# Mutating a Minibinder Against an ImmA/IrrE Metallo-endopeptidase

The target is an ImmA/IrrE family metallo-endopeptidase from an unclassified Pseudoclavibacter, possibly a single domain of the protein. The site is mostly strands and loops, mixing hydrophobic and charged side chains.

Target sequence: MGETYDPGVEADRLGARVIEWAQPLRCDENGLYLDDFRLIVLRPGLEPIARRSVLAHEVEHARSHDRPTRLTKPRIERLADERAAARLIDDDRLDDLMRTYPRCAARWAVDLQVSPHLLTVHLDATGRMVPNLTDDAIGA

Starting binder, 68 residues: MLEFRLDSPEDLEEVLKELEVNPEDREKVKKGFEKIDSADDEDRYEILKEIITILERAAERIARRRRR

Co-folded model of the target and the binder:
């Protein structure tokens, strides 16, 4: 029995607290990490796959003690996405899904329990070829 | 302490009352949250730092009284 990555358990291990709290978030944000407080804030009411993916992203900020500036933020956000996707996605399972359900990226994301955004990040970062699929994932 | 729900204005008022936050600090918290959507990242960070500090100090005061 292989271990399944649980970002909530990892947050505890890192000493980062997780709360659901809408008011600190901008209207288009689902998560935020505040390093001075080791605090992860998630938008309440996220669907479970979305919550898992957003939490995994914020956990990477906590792991690295990120304090982005305006100039460093795009790189730090991209790295958090790549690292979260790598922890959430078992590559052997992904390869099996791609063989079994070709061109069905929404099915892969659901079966892997990851957001379409993080799946797209992972496909790009690992050099997996996804013609036409990229258009579908970007549209999500 | 920050485990209670803070996902609506009514919840915030209840939290401020339960934590016995003084009226001046309650106003700072409310006005700070009103600025979140328009603030840049650095300003938002400083606003949240002040708010969370107020709430944590209030929670600590209550915890100290209950231990006596």
């Amino acid at each position: 029995m292989g271990e399944t990555y649980d970002p909530g358990v990892e947050a505890d291990r890192l000493g980062a607290r997780v709360i659901e709290w809408a008011q600190p978030l901008r209207c288009d944000e689902n998560g935020l990490y505040l390093d001075d407080f080791r605090l992860i804030v998630l938008r309440p009411g996220l669907e479970p796959i979305a919550r898992r993916s957003v939490l995994a992203h914020e956990v990477e900020h906590a792991r690295s003690h990120d304090r982005p500036t305006r100039l460093t933020k795009p790189r730090i956000e991209r790295l958090a996405d790549e690292r979260a996707a790598a922890r959430l996605i078992d590559d052997d399972r992904l390869d099996d899904l791609m063989r079994t359900y070709p061109r069905c990226a929404a099915r892969w994301a659901v079966d892997l329990q990851v957001s379409p955004h993080l799946l797209t990040v992972h496909l790009d970062a690992t050099g997996r070829m996804v013609p036409n699929l990229t258009d579908d994932a970007i549209g999500a | 302490m920050l485990e209670f729900r803070l996902d609506s204005p009514e919840d915030l008022e209840e939290v401020l009352k339960e934590l016995e936050v003084n009226p001046e600090d309650r106003e700072k918290v409310k006005k700070g949250f009103e600025k979140i959507d328009s603030a840049d990242d650095e300003d938002r960070y400083e606003i949240l730092k002040e708010i969370i500090t107020i709430l944590e100090r209030a929670a600590e005061r209550i915890a100290r009284r209950r231990r006596r």

All structures and outcomes here are computer predictions, not measurements. Each step mutates the incumbent, the best design so far, and is compared with it. Mutated residues are always the binder's, and the partners they touch are the target's.

## Step 1: D37→S, Y45→A, E56→D

The binder's D37 hydrogen-bonds to the target's C27 backbone, Y45 lies against L34 and hydrogen-bonds to D36, and E56 forms a salt bridge with R17. In this model, the mutations appear to weaken binding, and the incumbent stays. The shorter side chains lose all these contacts, and any of the losses could be responsible.

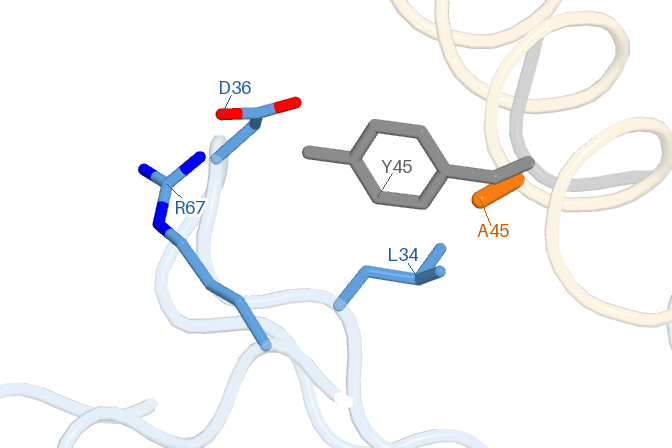
Y45→A near target L34, D36 and R67, with the old side chain gray, the new one orange and target residues blue. Only one of the repeated predictions is pictured each time, with dashes for its possible hydrogen bonds; only those that persist from model to model count as bonds in the text.

## Step 2: L2→Y, F33→N, D40→E

L2 touches the target's I19, F33 covers W21, Q23 and P24, and D40 grazes R26. Predicted binding afterward is greatly reduced, and the variant is dropped. The model cannot place it reliably. A polar asparagine on a largely hydrophobic patch is a plausible cause, though not an isolated one.

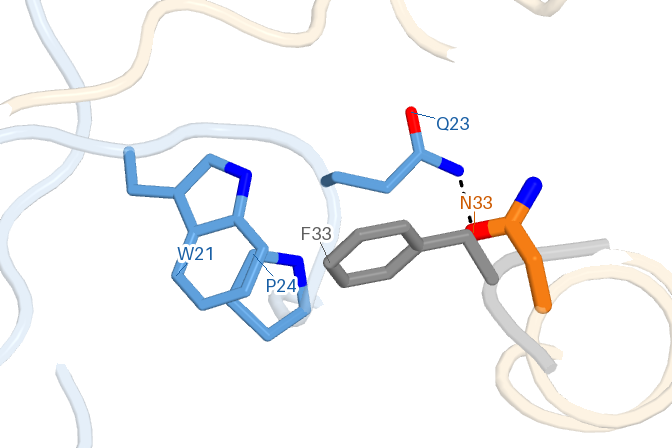
F33→N beside target W21, Q23 and P24.

## Step 3: R44→Q

R44, in helix 3, rests on the target's R26 and L32 and pairs with E29, but sits near the like charges of R26 and K73. Relative to the incumbent, predicted binding improves, and Q44 is carried forward. Glutamine hydrogen-bonds to R26, E29 and the P24 backbone, while the binder's E42 gains a salt bridge to target R70. A neutral amide, both donor and acceptor, probably suits a spot flanked by opposite charges.

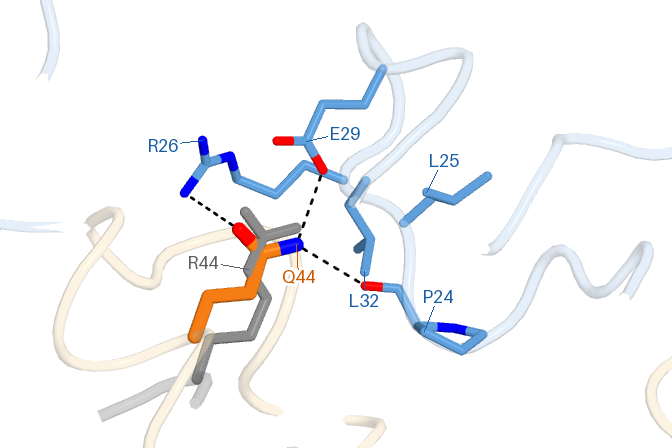
R44→Q among target P24, R26, E29 and L32.

## Step 4: L6→V, A59→E

L6, on the binder's strand, leans on the target's W21; A59 has no lasting partner. The likely effect is that predicted binding gets neither stronger nor weaker, so the incumbent holds. Valine keeps the W21 contact, and E59 finds nothing to pair with.

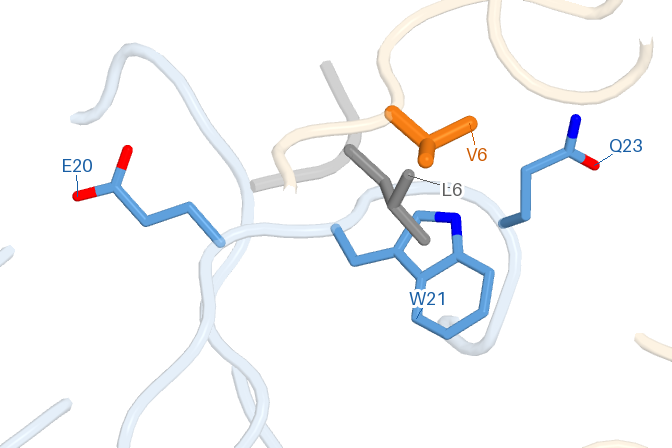
L6→V near target E20, W21 and Q23.

## Step 5: L6→V

Here only the leucine against the target's W21 changes. The mutation seems not to matter for predicted binding and is set aside. Valine still reaches the tryptophan, so either aliphatic side chain apparently serves.

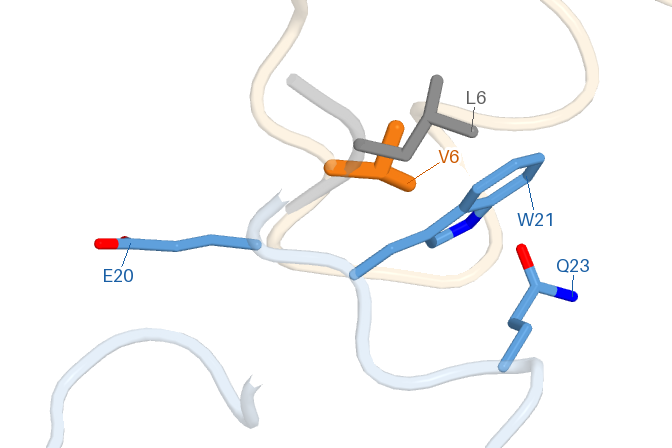
L6→V with target E20, W21 and Q23.

## Step 6: E42→M, Y45→R, I52→P

E42 pairs with the target's R70, Y45 engages L34 and D36, and I52 touches F37. Together the mutations greatly weaken the modelled interaction and are discarded. No dependable complex emerges. Proline may disrupt helix 3, which carries much of the interface, but a salt bridge and an aromatic ring are removed too.

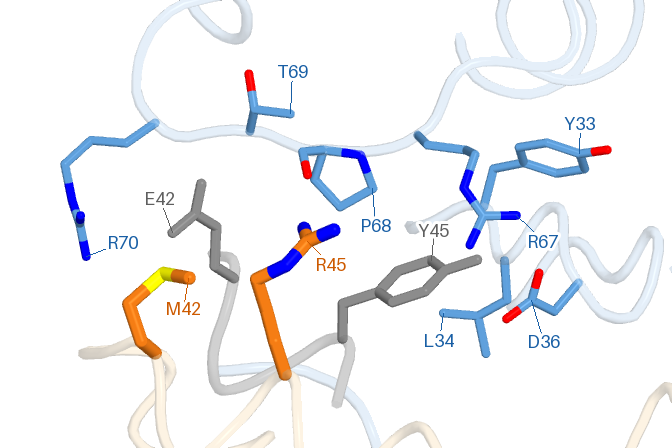
Y45→R and E42→M, overlaid on the earlier design's pose, near target L34, D36 and R70.

## Step 7: L6→V, E34→A

L6 contacts the target's W21, while the binder's E34, in helix 2, has no steady partner. In this model, the pair leaves binding no better or worse and is not kept. V6 stays on W21, joined by the binder's F4; position 34 remains outside the interface.

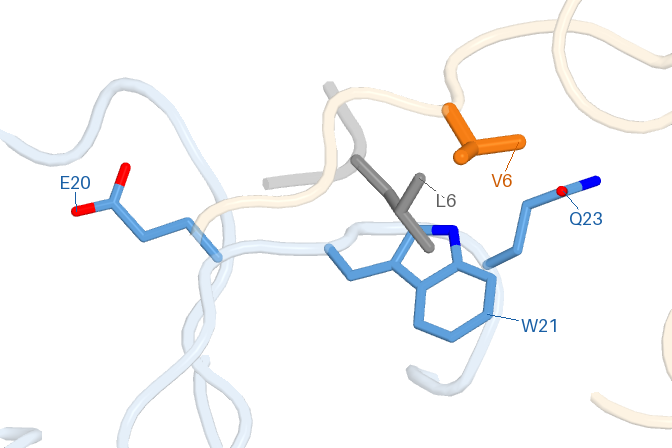
L6→V alongside target E20, W21 and Q23.

## Step 8: D7→H

D7, in a loop, only brushes the target's E20 and P44. Predicted binding is essentially unchanged, as is the incumbent. Histidine settles against P44, a peripheral contact that seems to add little.

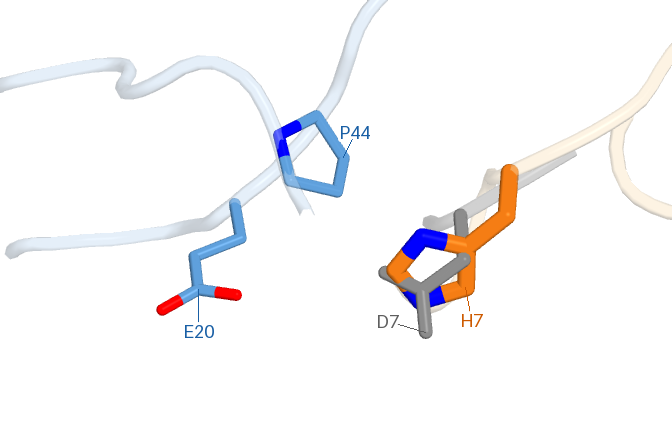
D7→H near target E20 and P44.

## Step 9: D7→H, E60→D

D7 skims the target's E20 and P44, and E60 makes no regular contact. Computed binding stays level, so neither mutation is adopted. Neither new residue holds a partner, suggesting that the histidine's contact with P44 is marginal.

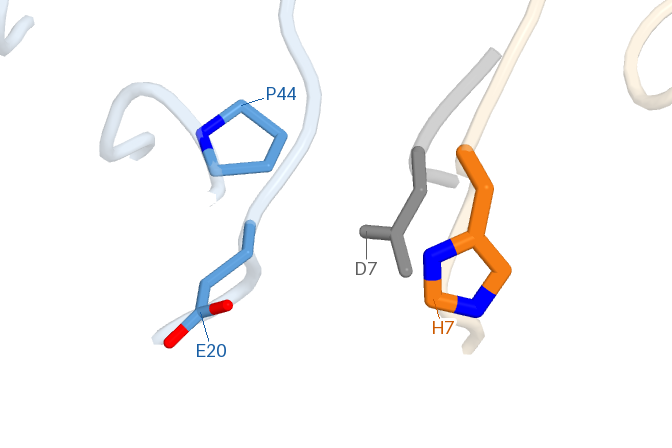
D7→H with target E20 and P44.

## Step 10: I36→N, Y45→Q, T53→V

I36 lies on the target's L25 and R26, Y45 engages L34 and D36, and T53 grazes F37. The predicted effect is weaker binding, and the incumbent stands. N36 and Q45 hydrogen-bond to the target backbone at P24 and Y33, but the old packing disappears, along with the binder's bond to C27 and salt bridge to R70. The new hydrogen bonds apparently cannot repay those losses.

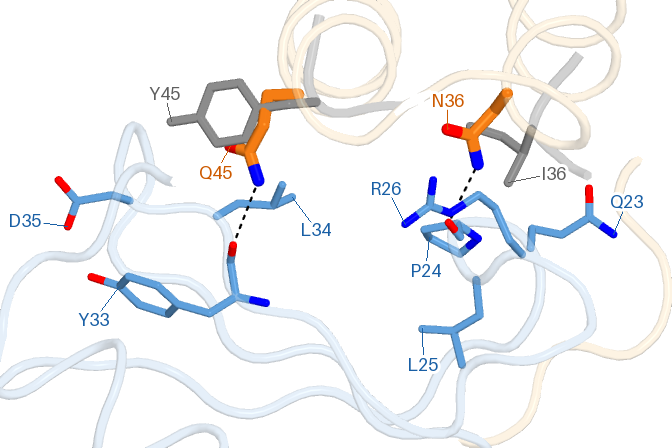
Y45→Q and I36→N near target P24, L25, R26, Y33 and L34.

## Step 11: R5→N

R5, on the strand, forms a salt bridge with the target's E20. The mutation seems immaterial to predicted binding and is not retained. Asparagine merely skims E20 and P44, so this ion pair looks dispensable.

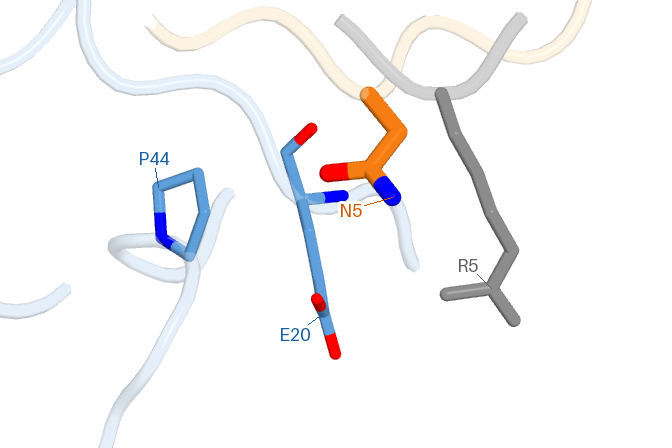
R5→N beside target E20 and P44.

## Step 12: L6→V, I52→F, E56→F

L6 touches the target's W21, and I52 and E56 both meet F37. The mutations strengthen the modelled interaction, and all three enter the incumbent. F52 spreads across I19, W21, P24, L34, F37 and L39; F56 covers F37 and L39; V6 adds a backbone hydrogen bond to W21. Since L6→V is neutral alone, the gain probably comes from fuller coverage of this hydrophobic surface by one or both rings.

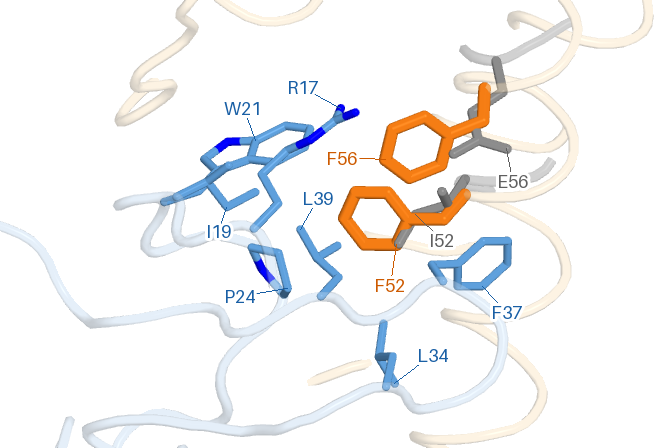
I52→F and E56→F against target I19, W21, L34, F37 and L39.

## Step 13: E27→A

The binder's E27, in helix 2, has no steady target contact. In this model, alanine leaves binding about the same and is passed over. It finds no partner either, as suits a position away from the site.

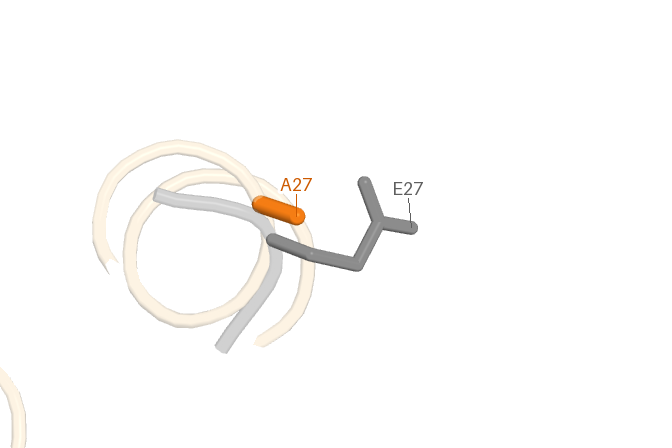
E27→A, with no target residue close enough to draw.

## Step 14: Q44→E, Y45→G

Q44 hydrogen-bonds to the target's P24, R26 and E29; Y45 contacts L34 and D36. Predicted binding is reduced, and the incumbent remains. E44 pairs with R26 but faces the like charge of E29, mirroring arginine's conflict. Glycine gives up the tyrosine's contacts and may loosen the helix, so either mutation could account for the decline.

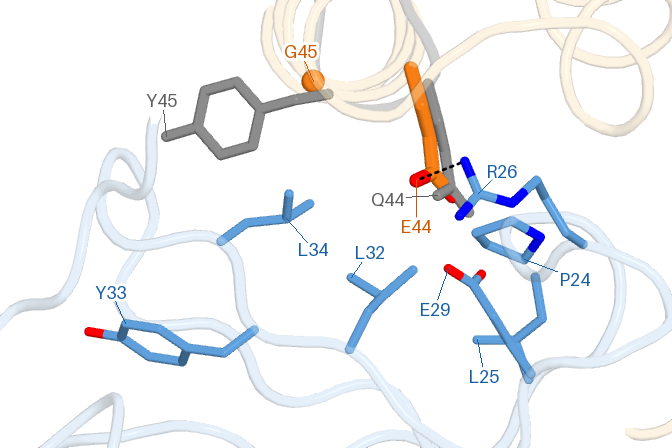
Q44→E and Y45→G near target P24, R26, E29 and L34.

## Step 15: V6→L, F33→M, L48→F

V6 sits on the target's W21, F33 on W21, Q23 and P24, and L48 on P24, L32 and L34. Computed binding deteriorates sharply, and the variant is abandoned. With no trustworthy arrangement to inspect, the cause is uncertain. Leucine has already served at position 6, so crowding by F48 or a poor fit of flexible M33 is more likely.

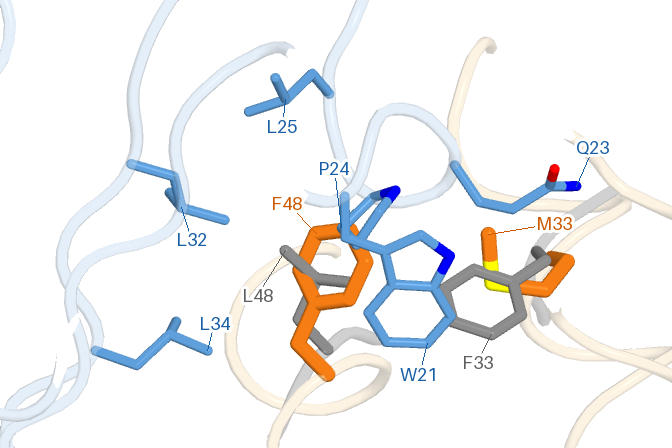
L48→F and F33→M near target W21, P24, L32 and L34.

## Step 16: D37→E, F56→I

D37 hydrogen-bonds to the target's C27 backbone, and F56 covers F37 and L39. The expected effect on binding is negligible, and the incumbent continues. E37 preserves the bond and also touches R26; I56 keeps only F37. Unless the changes offset each other, position 56 needs no ring, which points to F52 as the main contributor in step 12.

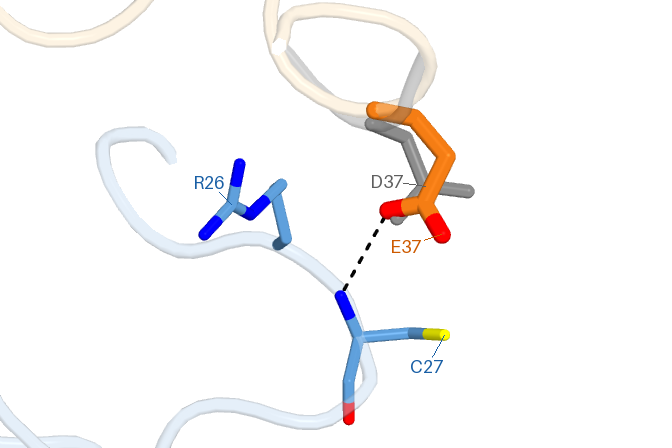
D37→E beside target R26 and C27.

## Step 17: L16→F, F33→L

L16, in helix 1, has no lasting target contact; F33 covers W21, Q23 and P24. The pair seems to help predicted binding, and both are carried forward. L33 keeps the same partners, F16 gains none, and the binder's F4 and V6 now form backbone hydrogen bonds with target E20. Repacking within the binder may align its strand better, but the contacts do not show which mutation is responsible.

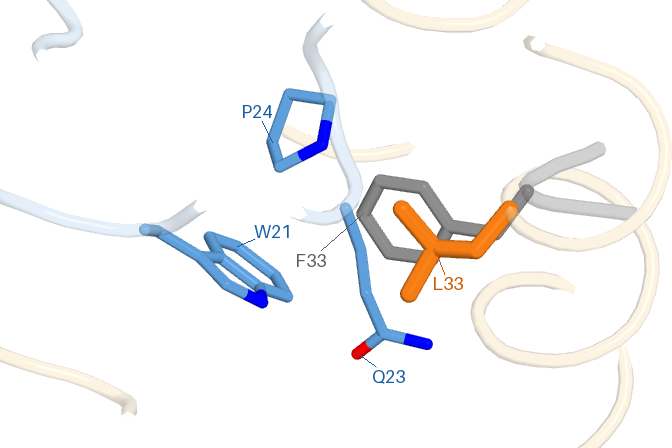
F33→L against target W21, Q23 and P24.

## Step 18: L33→Q, Q44→W

L33 rests on the target's W21, Q23 and P24, and Q44 bonds to P24, R26 and E29. These mutations greatly weaken the modelled interaction and are not kept. Q33 hydrogen-bonds to W21 but leaves P24, while W44 loses the bonds to R26 and E29. The binder's I36 and D37 also release the target's L25, R26 and C27. Added bulk at 44, polarity at 33, or both may unseat helix 2.

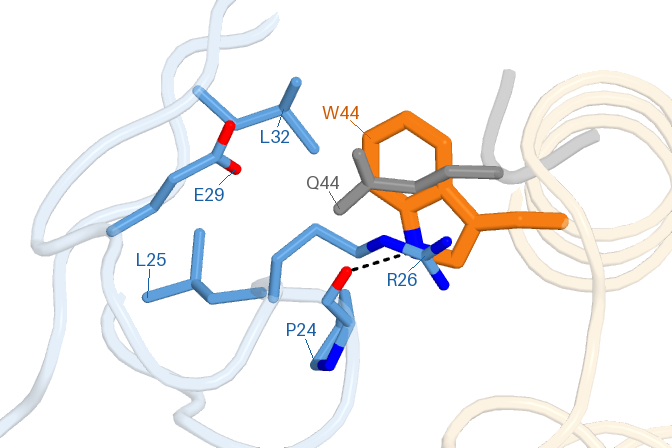
Q44→W among target P24, R26, E29 and L32.

## Step 19: L2→M, L48→G, T53→G

L2 brushes the target's I19, L48 lies against P24, L32 and L34, and T53 grazes F37. In this model, binding appears worse, and the incumbent stays. All three replacements make only glancing contacts, and the binder's K49 loses its salt bridge to target D36. Removing the leucine at 48 probably leaves a cavity, and two glycines may destabilize helix 3.

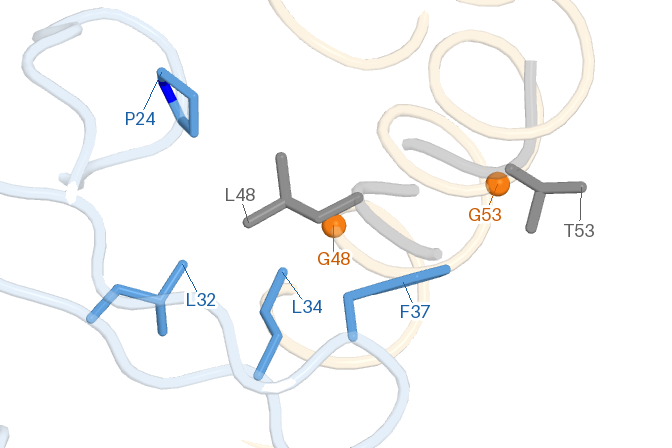
L48→G and T53→G near target P24, L32, L34 and F37.

## The resulting design

The best design comes from step 17 and carries L6→V, L16→F, F33→L, R44→Q, I52→F and E56→F. It is predicted to bind far better than the start, with a confidently modelled interface.

Final binder: MLEFRVDSPEDLEEVFKELEVNPEDREKVKKGLEKIDSADDEDQYEILKEIFTILFRAAERIARRRRR

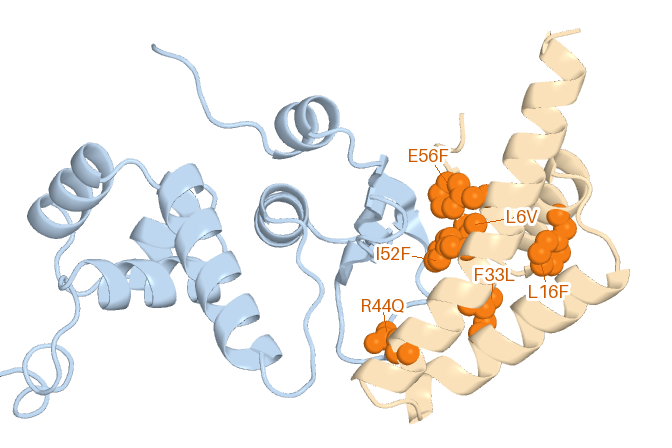
The final complex, target pale blue and binder pale orange, with side chains that differ from the start as orange spheres.

## What the target asks of a binder

The predictions favor hydrophobic coverage of the target's I19, W21, P24, L34, F37 and L39. On the binder, that means phenylalanine at 52, leucine at 33 and 48, and phenylalanine or isoleucine at 56. Leucine or valine serves at 6, on a strand that pairs with the target backbone at E20.

Around the target's charged loop, they favor neutral glutamine at binder position 44, between R26 and E29, the only gain traced to a single mutation. Binder I36 packs along this loop, and aspartate or glutamate at 37 reaches its backbone. Binder Y45 is worth keeping against target L34 and D36: every variant replacing it fares worse, although none changes it alone.

On the evidence of combined mutations, the predictions disfavor polar side chains at 33 and 36, charge or great bulk at 44, resizing L48, and proline or glycine within helix 3. The substitutions tried at binder positions 5, 7, 27, 34, 59 and 60 make little predicted difference.